# Side-chain replacements in a nanobody against a PadR-family regulator

The target is the bacterial transcription regulator PadR N-terminal domain-containing protein.

Target sequence: MNSLISSDVIRGYNDIIILFMLLEDESYGYEISKNIRRLSEDKYIIKETTLYSTFNRLEKNKYIESFYKDETFGKRRTYYRITPLGRVYYKEKCREWDLTKEVINKFIKES

Starting nanobody, numbered sequentially along the chain: EVQLVESGGGLVQAGGSLRLFCAASGFTFSTYYMAWLRQAPGKRREWVAYIEPDGSAGYADSVRDRFTISRDNAKNTVSLQMNSLKPEDTAIYFCAAIDVGSNGRASAANLEVHWGQGTQVTVSS

The two are predicted to dock like this:
Amino acid sequence: MNSLISSDVIRGYNDIIILFMLLEDESYGYEISKNIRRLSEDKYIIKETTLYSTFNRLEKNKYIESFYKDETFGKRRTYYRITPLGRVYYKEKCREWDLTKEVINKFIKES
Amino acid sequence: EVQLVESGGGLVQAGGSLRLFCAASGFTFSTYYMAWLRQAPGKRREWVAYIEPDGSAGYADSVRDRFTISRDNAKNTVSLQMNSLKPEDTAIYFCAAIDVGSNGRASAANLEVHWGQGTQVTVSS
Repeated sequence: MNSLISSDVIRGYNDIIILFMLLEDESYGYEISKNIRRLSEDKYIIKETTLYSTFNRLEKNKYIESFYKDETFGKRRTYYRITPLGRVYYKEKCREWDLTKEVINKFIKES
Repeated sequence: EVQLVESGGGLVQAGGSLRLFCAASGFTFSTYYMAWLRQAPGKRREWVAYIEPDGSAGYADSVRDRFTISRDNAKNTVSLQMNSLKPEDTAIYFCAAIDVGSNGRASAANLEVHWGQGTQVTVSS
């Protein structure tokens, strides 16, 4: 199933999207992917490679932390949680998006 | 009213040292996550160091082993000792106070980060 949003357009915003999923509680990759699809009303289906490359970048920058939890049947699963620095970054990216909207809107005739 | 006031910036030769201070008022300082961030000309603001209420600290890779963050909860201050300074450390340095409250259902709109006005650090040669 293909996303309705081109990868070039969304590329700069995966950080916001993933950090948003972690604002209220820790989570794991499959759950995050499922919830991105649900909240976007199927308009964005994040690819697995994009999801985990984003986790890696956010973790390197200390915006999230990973840890293991034991799951049913003895399996381990990697969970992620947002850090205080990640919350700062999320808020700054939201402001950046608002500014981006304001600028681009000046050049769109149908509004 | 929350206020953060940075001081201690200035001009220093490469290899030298500076100590930055952040004086905080208007909130319960001892429960806040504190951070120093910096913004070099033409670049995005980036974090440098953070310190948790209990004194646990972390550093960006670019400053590890050269910078030390500390806090004094009795004086409501955070400091950043910067040693072995390089021209790449030239930036405006900001103090940030981050509310890490126990809000399990907070929306993005309820995130509170307070900023100082910044202090300029310039490392020459």

All structures here, and all verdicts on whether binding rises, falls or holds, are computed rather than measured.

## Trial 1: Tyr33Asp

The binder's Tyr33, in CDR1, rests against Pro84 and Leu85 on a target helix. With aspartate in its place, predicted binding is much weaker, and the starting design remains the parent sequence. No reliable pose emerges, but a short, charged side chain is probably a poor cover for these nonpolar residues.

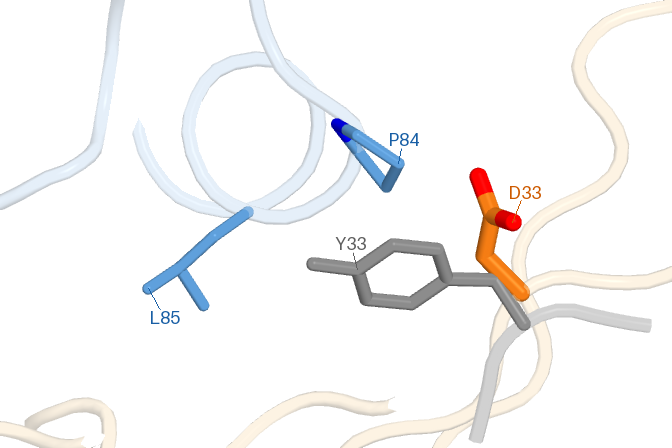
Tyr33Asp, with the old side chain in gray, the new one in orange and target residues Pro84 and Leu85 in blue. Dashes in these pictures mark polar contacts in a single prediction; a bond that most other predictions lack is treated as absent in the text.

## Trial 2: Glu112Gln

This replacement neutralizes Glu112, a CDR3 residue with no lasting target contact. Predicted binding is essentially unchanged, so glutamate stays. The glutamine only grazes the target's Lys91, suggesting that the charge here matters little.

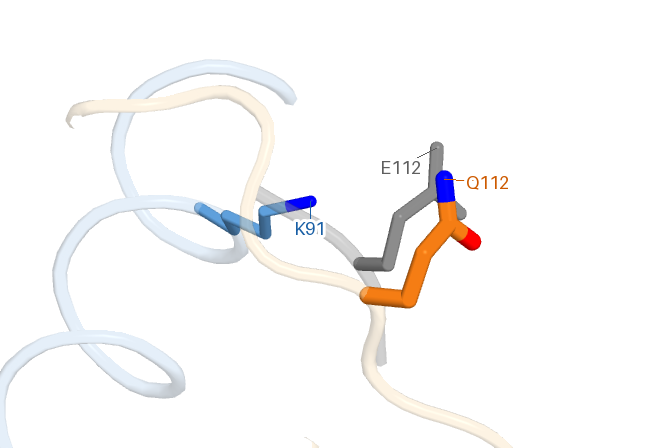
Glu112Gln beside target Lys91.

## Trial 3: Ala109Arg and Leu111Phe

Two CDR3 residues change together. Ala109 has no stable partner, while Leu111 lies against target Arg87, Tyr90 and Lys91 and makes a backbone hydrogen bond to Lys91. The pair gives stronger predicted binding, and both replacements enter the parent sequence.

Arg109 now meets the target's Glu24. Phe111 keeps its packing with Arg87 and Lys91, loses Tyr90 and the hydrogen bond, and reaches target Leu23. Either new contact could help, and this trial alone cannot separate them.

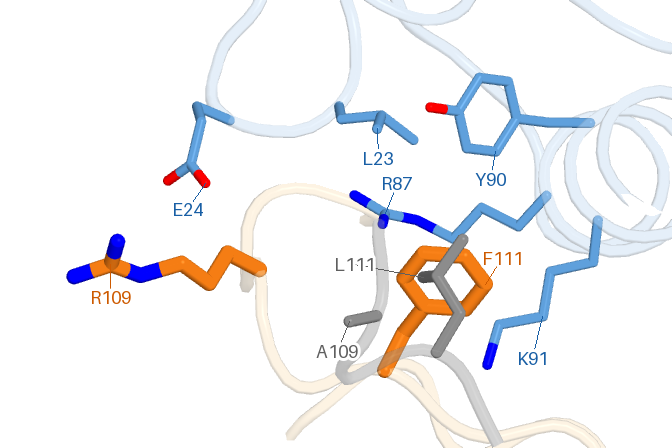
Ala109Arg and Leu111Phe with target Leu23, Glu24, Arg87, Tyr90 and Lys91.

## Trial 4: Phe111Leu

Phe111, touching target Leu23, Arg87 and Lys91, reverts to leucine while the binder keeps Arg109. Predicted binding weakens, so phenylalanine is retained. Leucine recovers the backbone hydrogen bond to Lys91 but packs only against Arg87. The ring therefore contributes in its own right, probably by spanning Leu23 and the aliphatic stems of the basic residues.

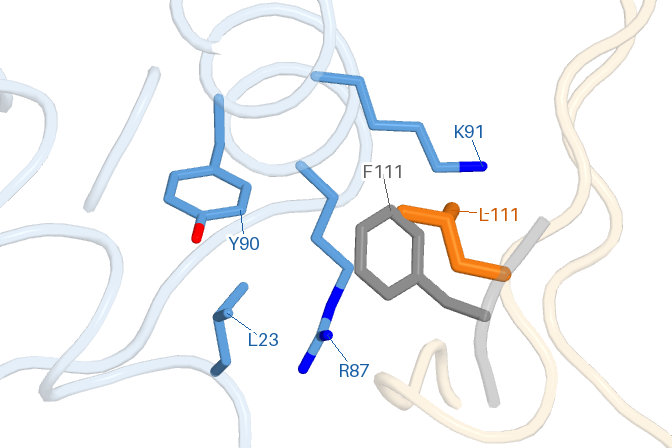
Phe111Leu among target Leu23, Arg87, Tyr90 and Lys91.

## Trial 5: Arg109Pro

Proline replaces the CDR3 arginine that leans on Glu24 in a target loop. Binding is predicted to be about the same, and Arg109 stays. The proline merely brushes target Leu23, so the arginine's contact looks dispensable, pointing to Phe111 as the main source of the gain in trial 3.

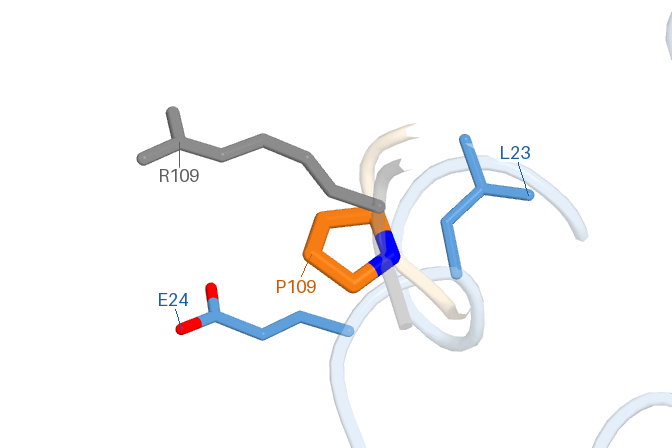
Arg109Pro near target Leu23 and Glu24.

## Trial 6: Tyr33Trp and Phe111Leu

Tyr33, over target Pro84 and Leu85, becomes tryptophan, while Phe111, against target Leu23, Arg87 and Lys91, becomes leucine. The result is much weaker predicted binding, and neither replacement is kept.

Trp33 touches Pro84 but misses Leu85, and Leu111 behaves as in trial 4. The loss exceeds that from leucine alone, which suggests that the bulkier ring at position 33 also fits poorly.

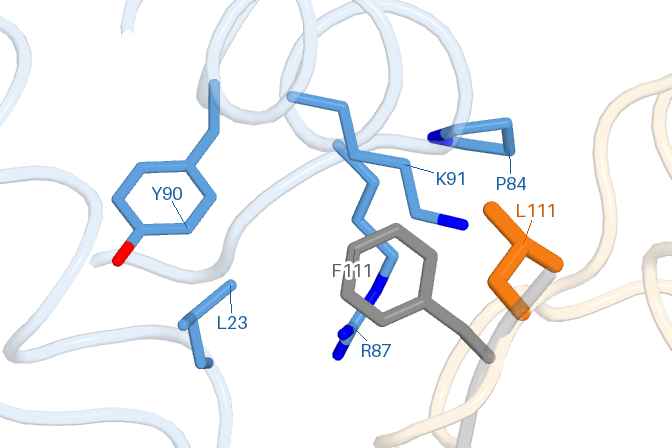
Phe111Leu with target Leu23, Pro84, Arg87, Tyr90 and Lys91.

## Trial 7: Arg105Trp

Arg105 in CDR3, which has no persistent contact with the target, becomes tryptophan. This leaves predicted binding about level and the parent sequence unaltered. The indole only skims target Arg87, presumably burying too little surface to matter.

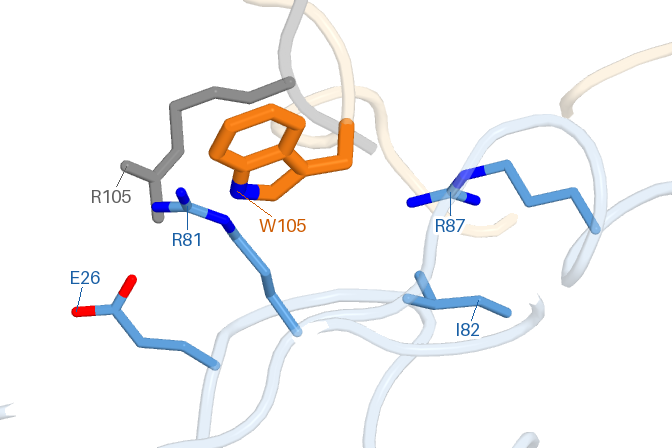
Arg105Trp with target Glu26, Arg81, Ile82 and Arg87.

## Trial 8: Tyr33Gln

A neutral, flexible glutamine replaces the CDR1 ring covering target Pro84 and Leu85. Predicted binding is weaker, so tyrosine stays.

Gln33 holds only Pro84, and contacts shift elsewhere. The binder's Tyr50 picks up target Thr83 and Pro84, and its Glu52 also reaches Pro84. Meanwhile binder Ile98 leaves Pro84, and binder Arg44 loses both its salt bridge to target Glu96 and its proximity to the like-charged Lys93. The ring may thus help set how the whole nanobody sits.

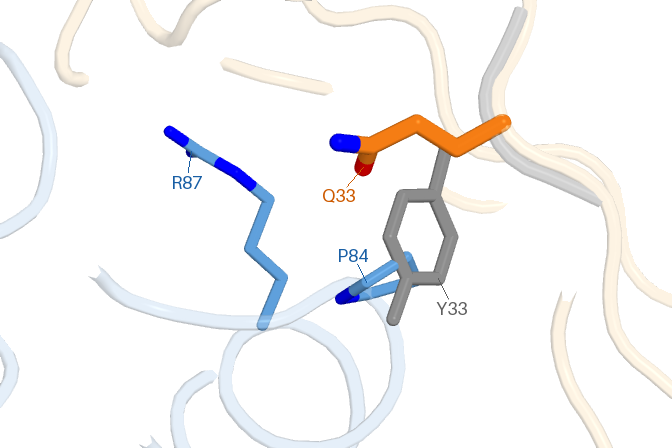
Tyr33Gln with target Pro84 and Arg87, the old binder superimposed on the new pose.

## Trial 9: Tyr33Val

The same tyrosine, on target Pro84 and Leu85, now becomes a small, branched valine. The prediction is weaker binding, and the replacement is dropped. Val33 touches Pro84 alone, so nonpolar character seems insufficient without the reach to cover Leu85.

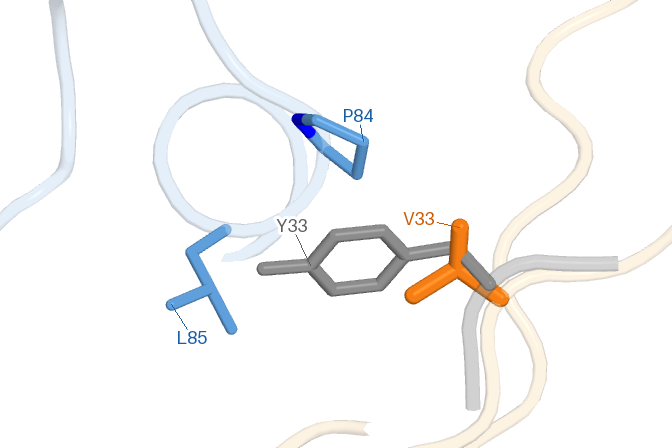
Tyr33Val facing target Pro84 and Leu85.

## Trial 10: Ile98Leu

Ile98 in CDR3 sits against target Pro84 and Val88, and leucine keeps its volume while moving the branch point outward. Predicted binding strengthens, and Leu98 joins the parent sequence.

Leucine keeps Pro84 and trades Val88 for Arg87. Elsewhere, the binder's Leu37 settles against target Val88, its Arg45 against Glu92 and its Ala108 against Glu24. The altered shape plausibly lets the two surfaces seat more closely.

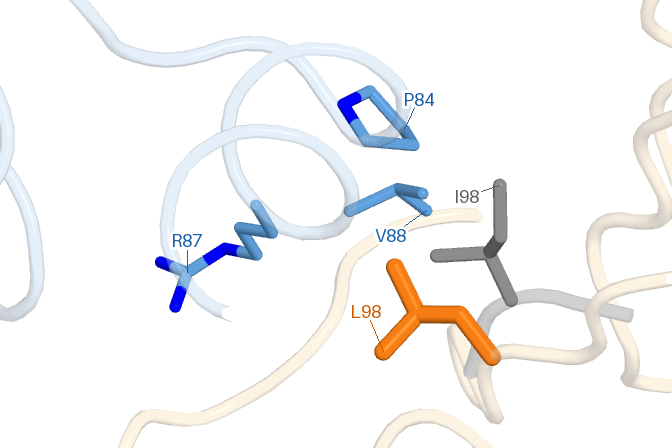
Ile98Leu with target Pro84, Arg87 and Val88.

## Trial 11: Pro53Leu

Leucine replaces Pro53, a CDR2 residue without a consistent target contact. There is no appreciable change in predicted binding, and proline remains. Leu53 finds no partner either, apparently because it lies outside the interface.

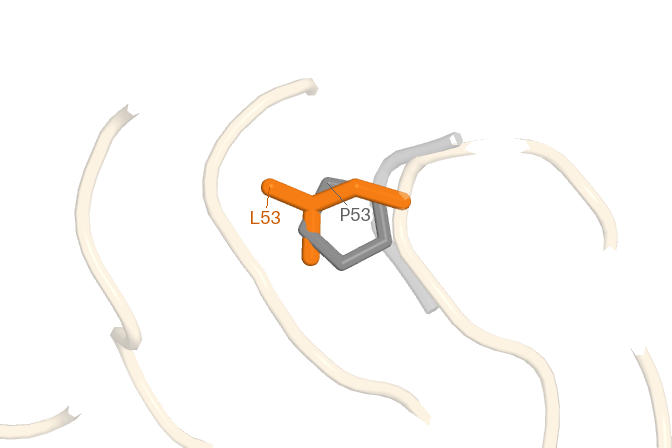
Pro53Leu, with no target residue near enough to draw.

## Trial 12: Leu98Trp

Leu98, against target Pro84 and Arg87, gives way to a much larger tryptophan. Predicted binding becomes far weaker, so the parent sequence keeps leucine.

Trp98 touches Pro84 and Val88, and binder Trp115 gains target Glu92. However, the binder's Tyr33 comes off Leu85, its Leu37 comes off Val88, and its Arg45 no longer packs against Glu92. The indole probably acts as a wedge, disturbing its neighbors' fit.

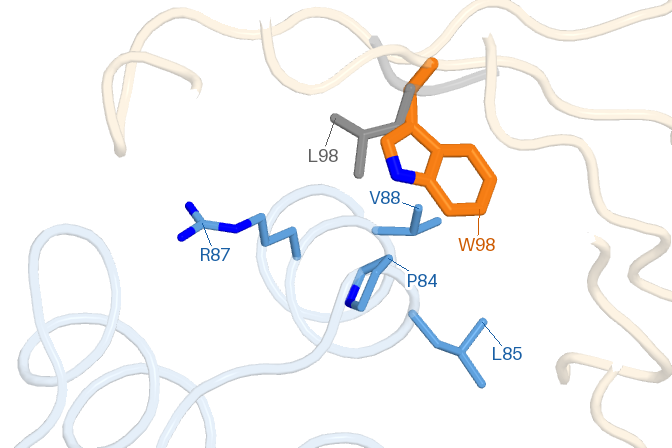
Leu98Trp among target Pro84, Leu85, Arg87 and Val88.

## Trial 13: Tyr33His

Histidine puts a smaller, more polar ring where Tyr33 meets target Pro84 and Leu85. Binding is predicted to be much weaker, and the replacement is discarded. His33 retains Pro84 but loses Leu85, while binder Trp115 gains target Glu92. Incomplete cover of the nonpolar patch is a likely cause, though the contacts do not explain why histidine fares worse than glutamine or valine did.

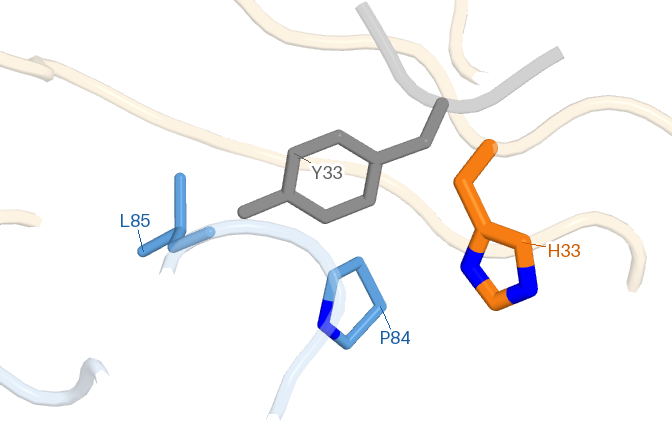
Tyr33His beside target Pro84 and Leu85.

## Trial 14: Ser107Trp and Val113Tyr

Large aromatics replace two CDR3 residues: Ser107, in glancing contact with target Arg87, and Val113, now nestled against target Val88 and Lys91. Together they make predicted binding far weaker, and neither is carried forward. The complex cannot be modelled with confidence. Crowding at position 113 is plausible, but either replacement could be responsible.

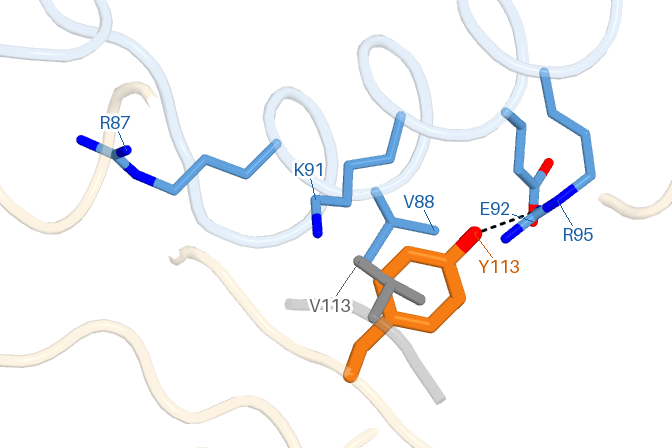
Val113Tyr with target Arg87, Val88, Lys91, Glu92 and Arg95.

## Trial 15: Tyr33Phe

This replacement removes only the hydroxyl from the CDR1 ring lying on target Pro84 and Leu85. Predicted binding is stronger, and Phe33 enters the parent sequence. It preserves the tyrosine's contacts and adds target Val88. With no hydroxyl to accommodate or strip of water, the ring can probably settle further into the hydrophobic patch.

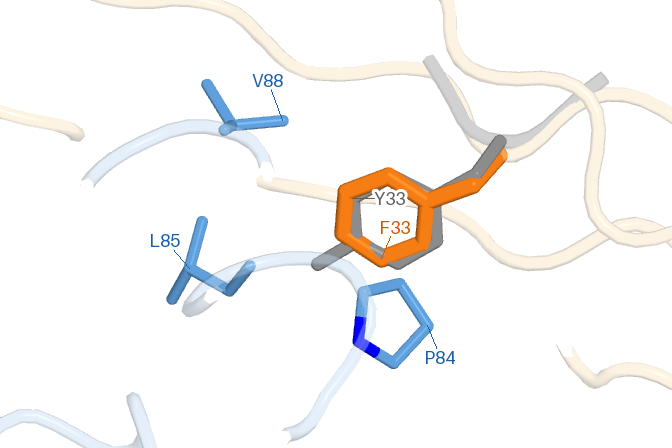
Tyr33Phe with target Pro84, Leu85 and Val88.

## Trial 16: Arg109Ala

Arg109, which in the current parent sequence both touches target Glu24 and forms a salt bridge with it, reverts to alanine. Predicted binding holds roughly steady, so arginine stays. Ala109 still contacts Glu24, and the lost salt bridge seems to be worth little, perhaps because water competes for both charges.

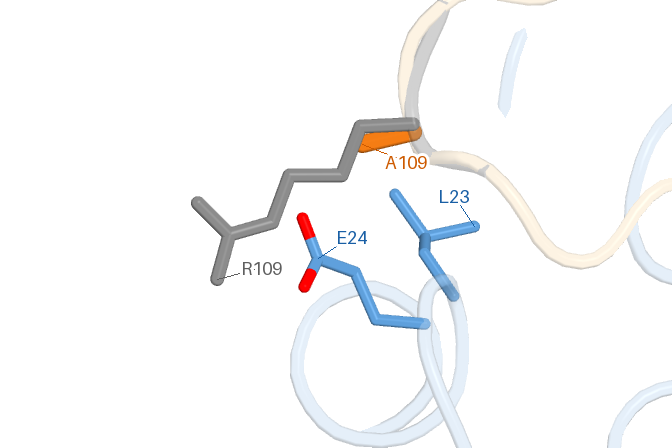
Arg109Ala near target Leu23 and Glu24.

## The resulting design: Tyr33Phe, Ile98Leu, Ala109Arg and Leu111Phe

The best design is the one from trial 15. Its predicted binding is much stronger than that of the starting nanobody, and its interface is modelled with confidence.

Final sequence: EVQLVESGGGLVQAGGSLRLFCAASGFTFSTYFMAWLRQAPGKRREWVAYIEPDGSAGYADSVRDRFTISRDNAKNTVSLQMNSLKPEDTAIYFCAALDVGSNGRASARNFEVHWGQGTQVTVSS

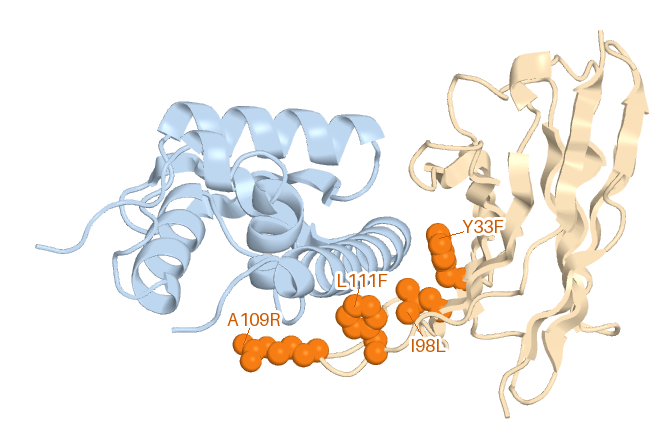
The whole final complex, with the target in pale blue, the binder in pale orange and the side chains that differ from the start as orange spheres.

## What this target wants from a binder

The predictions favor well-fitted nonpolar cover of the target helix bearing Pro84, Leu85, Arg87, Val88 and Lys91. Among the residues tried, the binder does best with phenylalanine at position 33, spanning Pro84, Leu85 and Val88; leucine at 98, against Pro84 and Arg87; and phenylalanine at 111, bridging from that helix to Leu23.

The binder's framework also takes part, although no trial tests it. Its Leu37 and Trp115 meet target Val88, and its Arg44 pairs with Glu96. Its Trp47 lies against target Lys62, Tyr63 and Leu85 and hydrogen-bonds to the Asn61 backbone.

Predicted binding is largely indifferent to the replacements tried at binder positions 53, 105, 109 and 112, even when a salt bridge is lost. The predictions disfavor charged, more polar or shorter side chains at 33, and probably tryptophan there too. They also argue against tryptophan at 98 and against placing large aromatics at 107 and 113 together.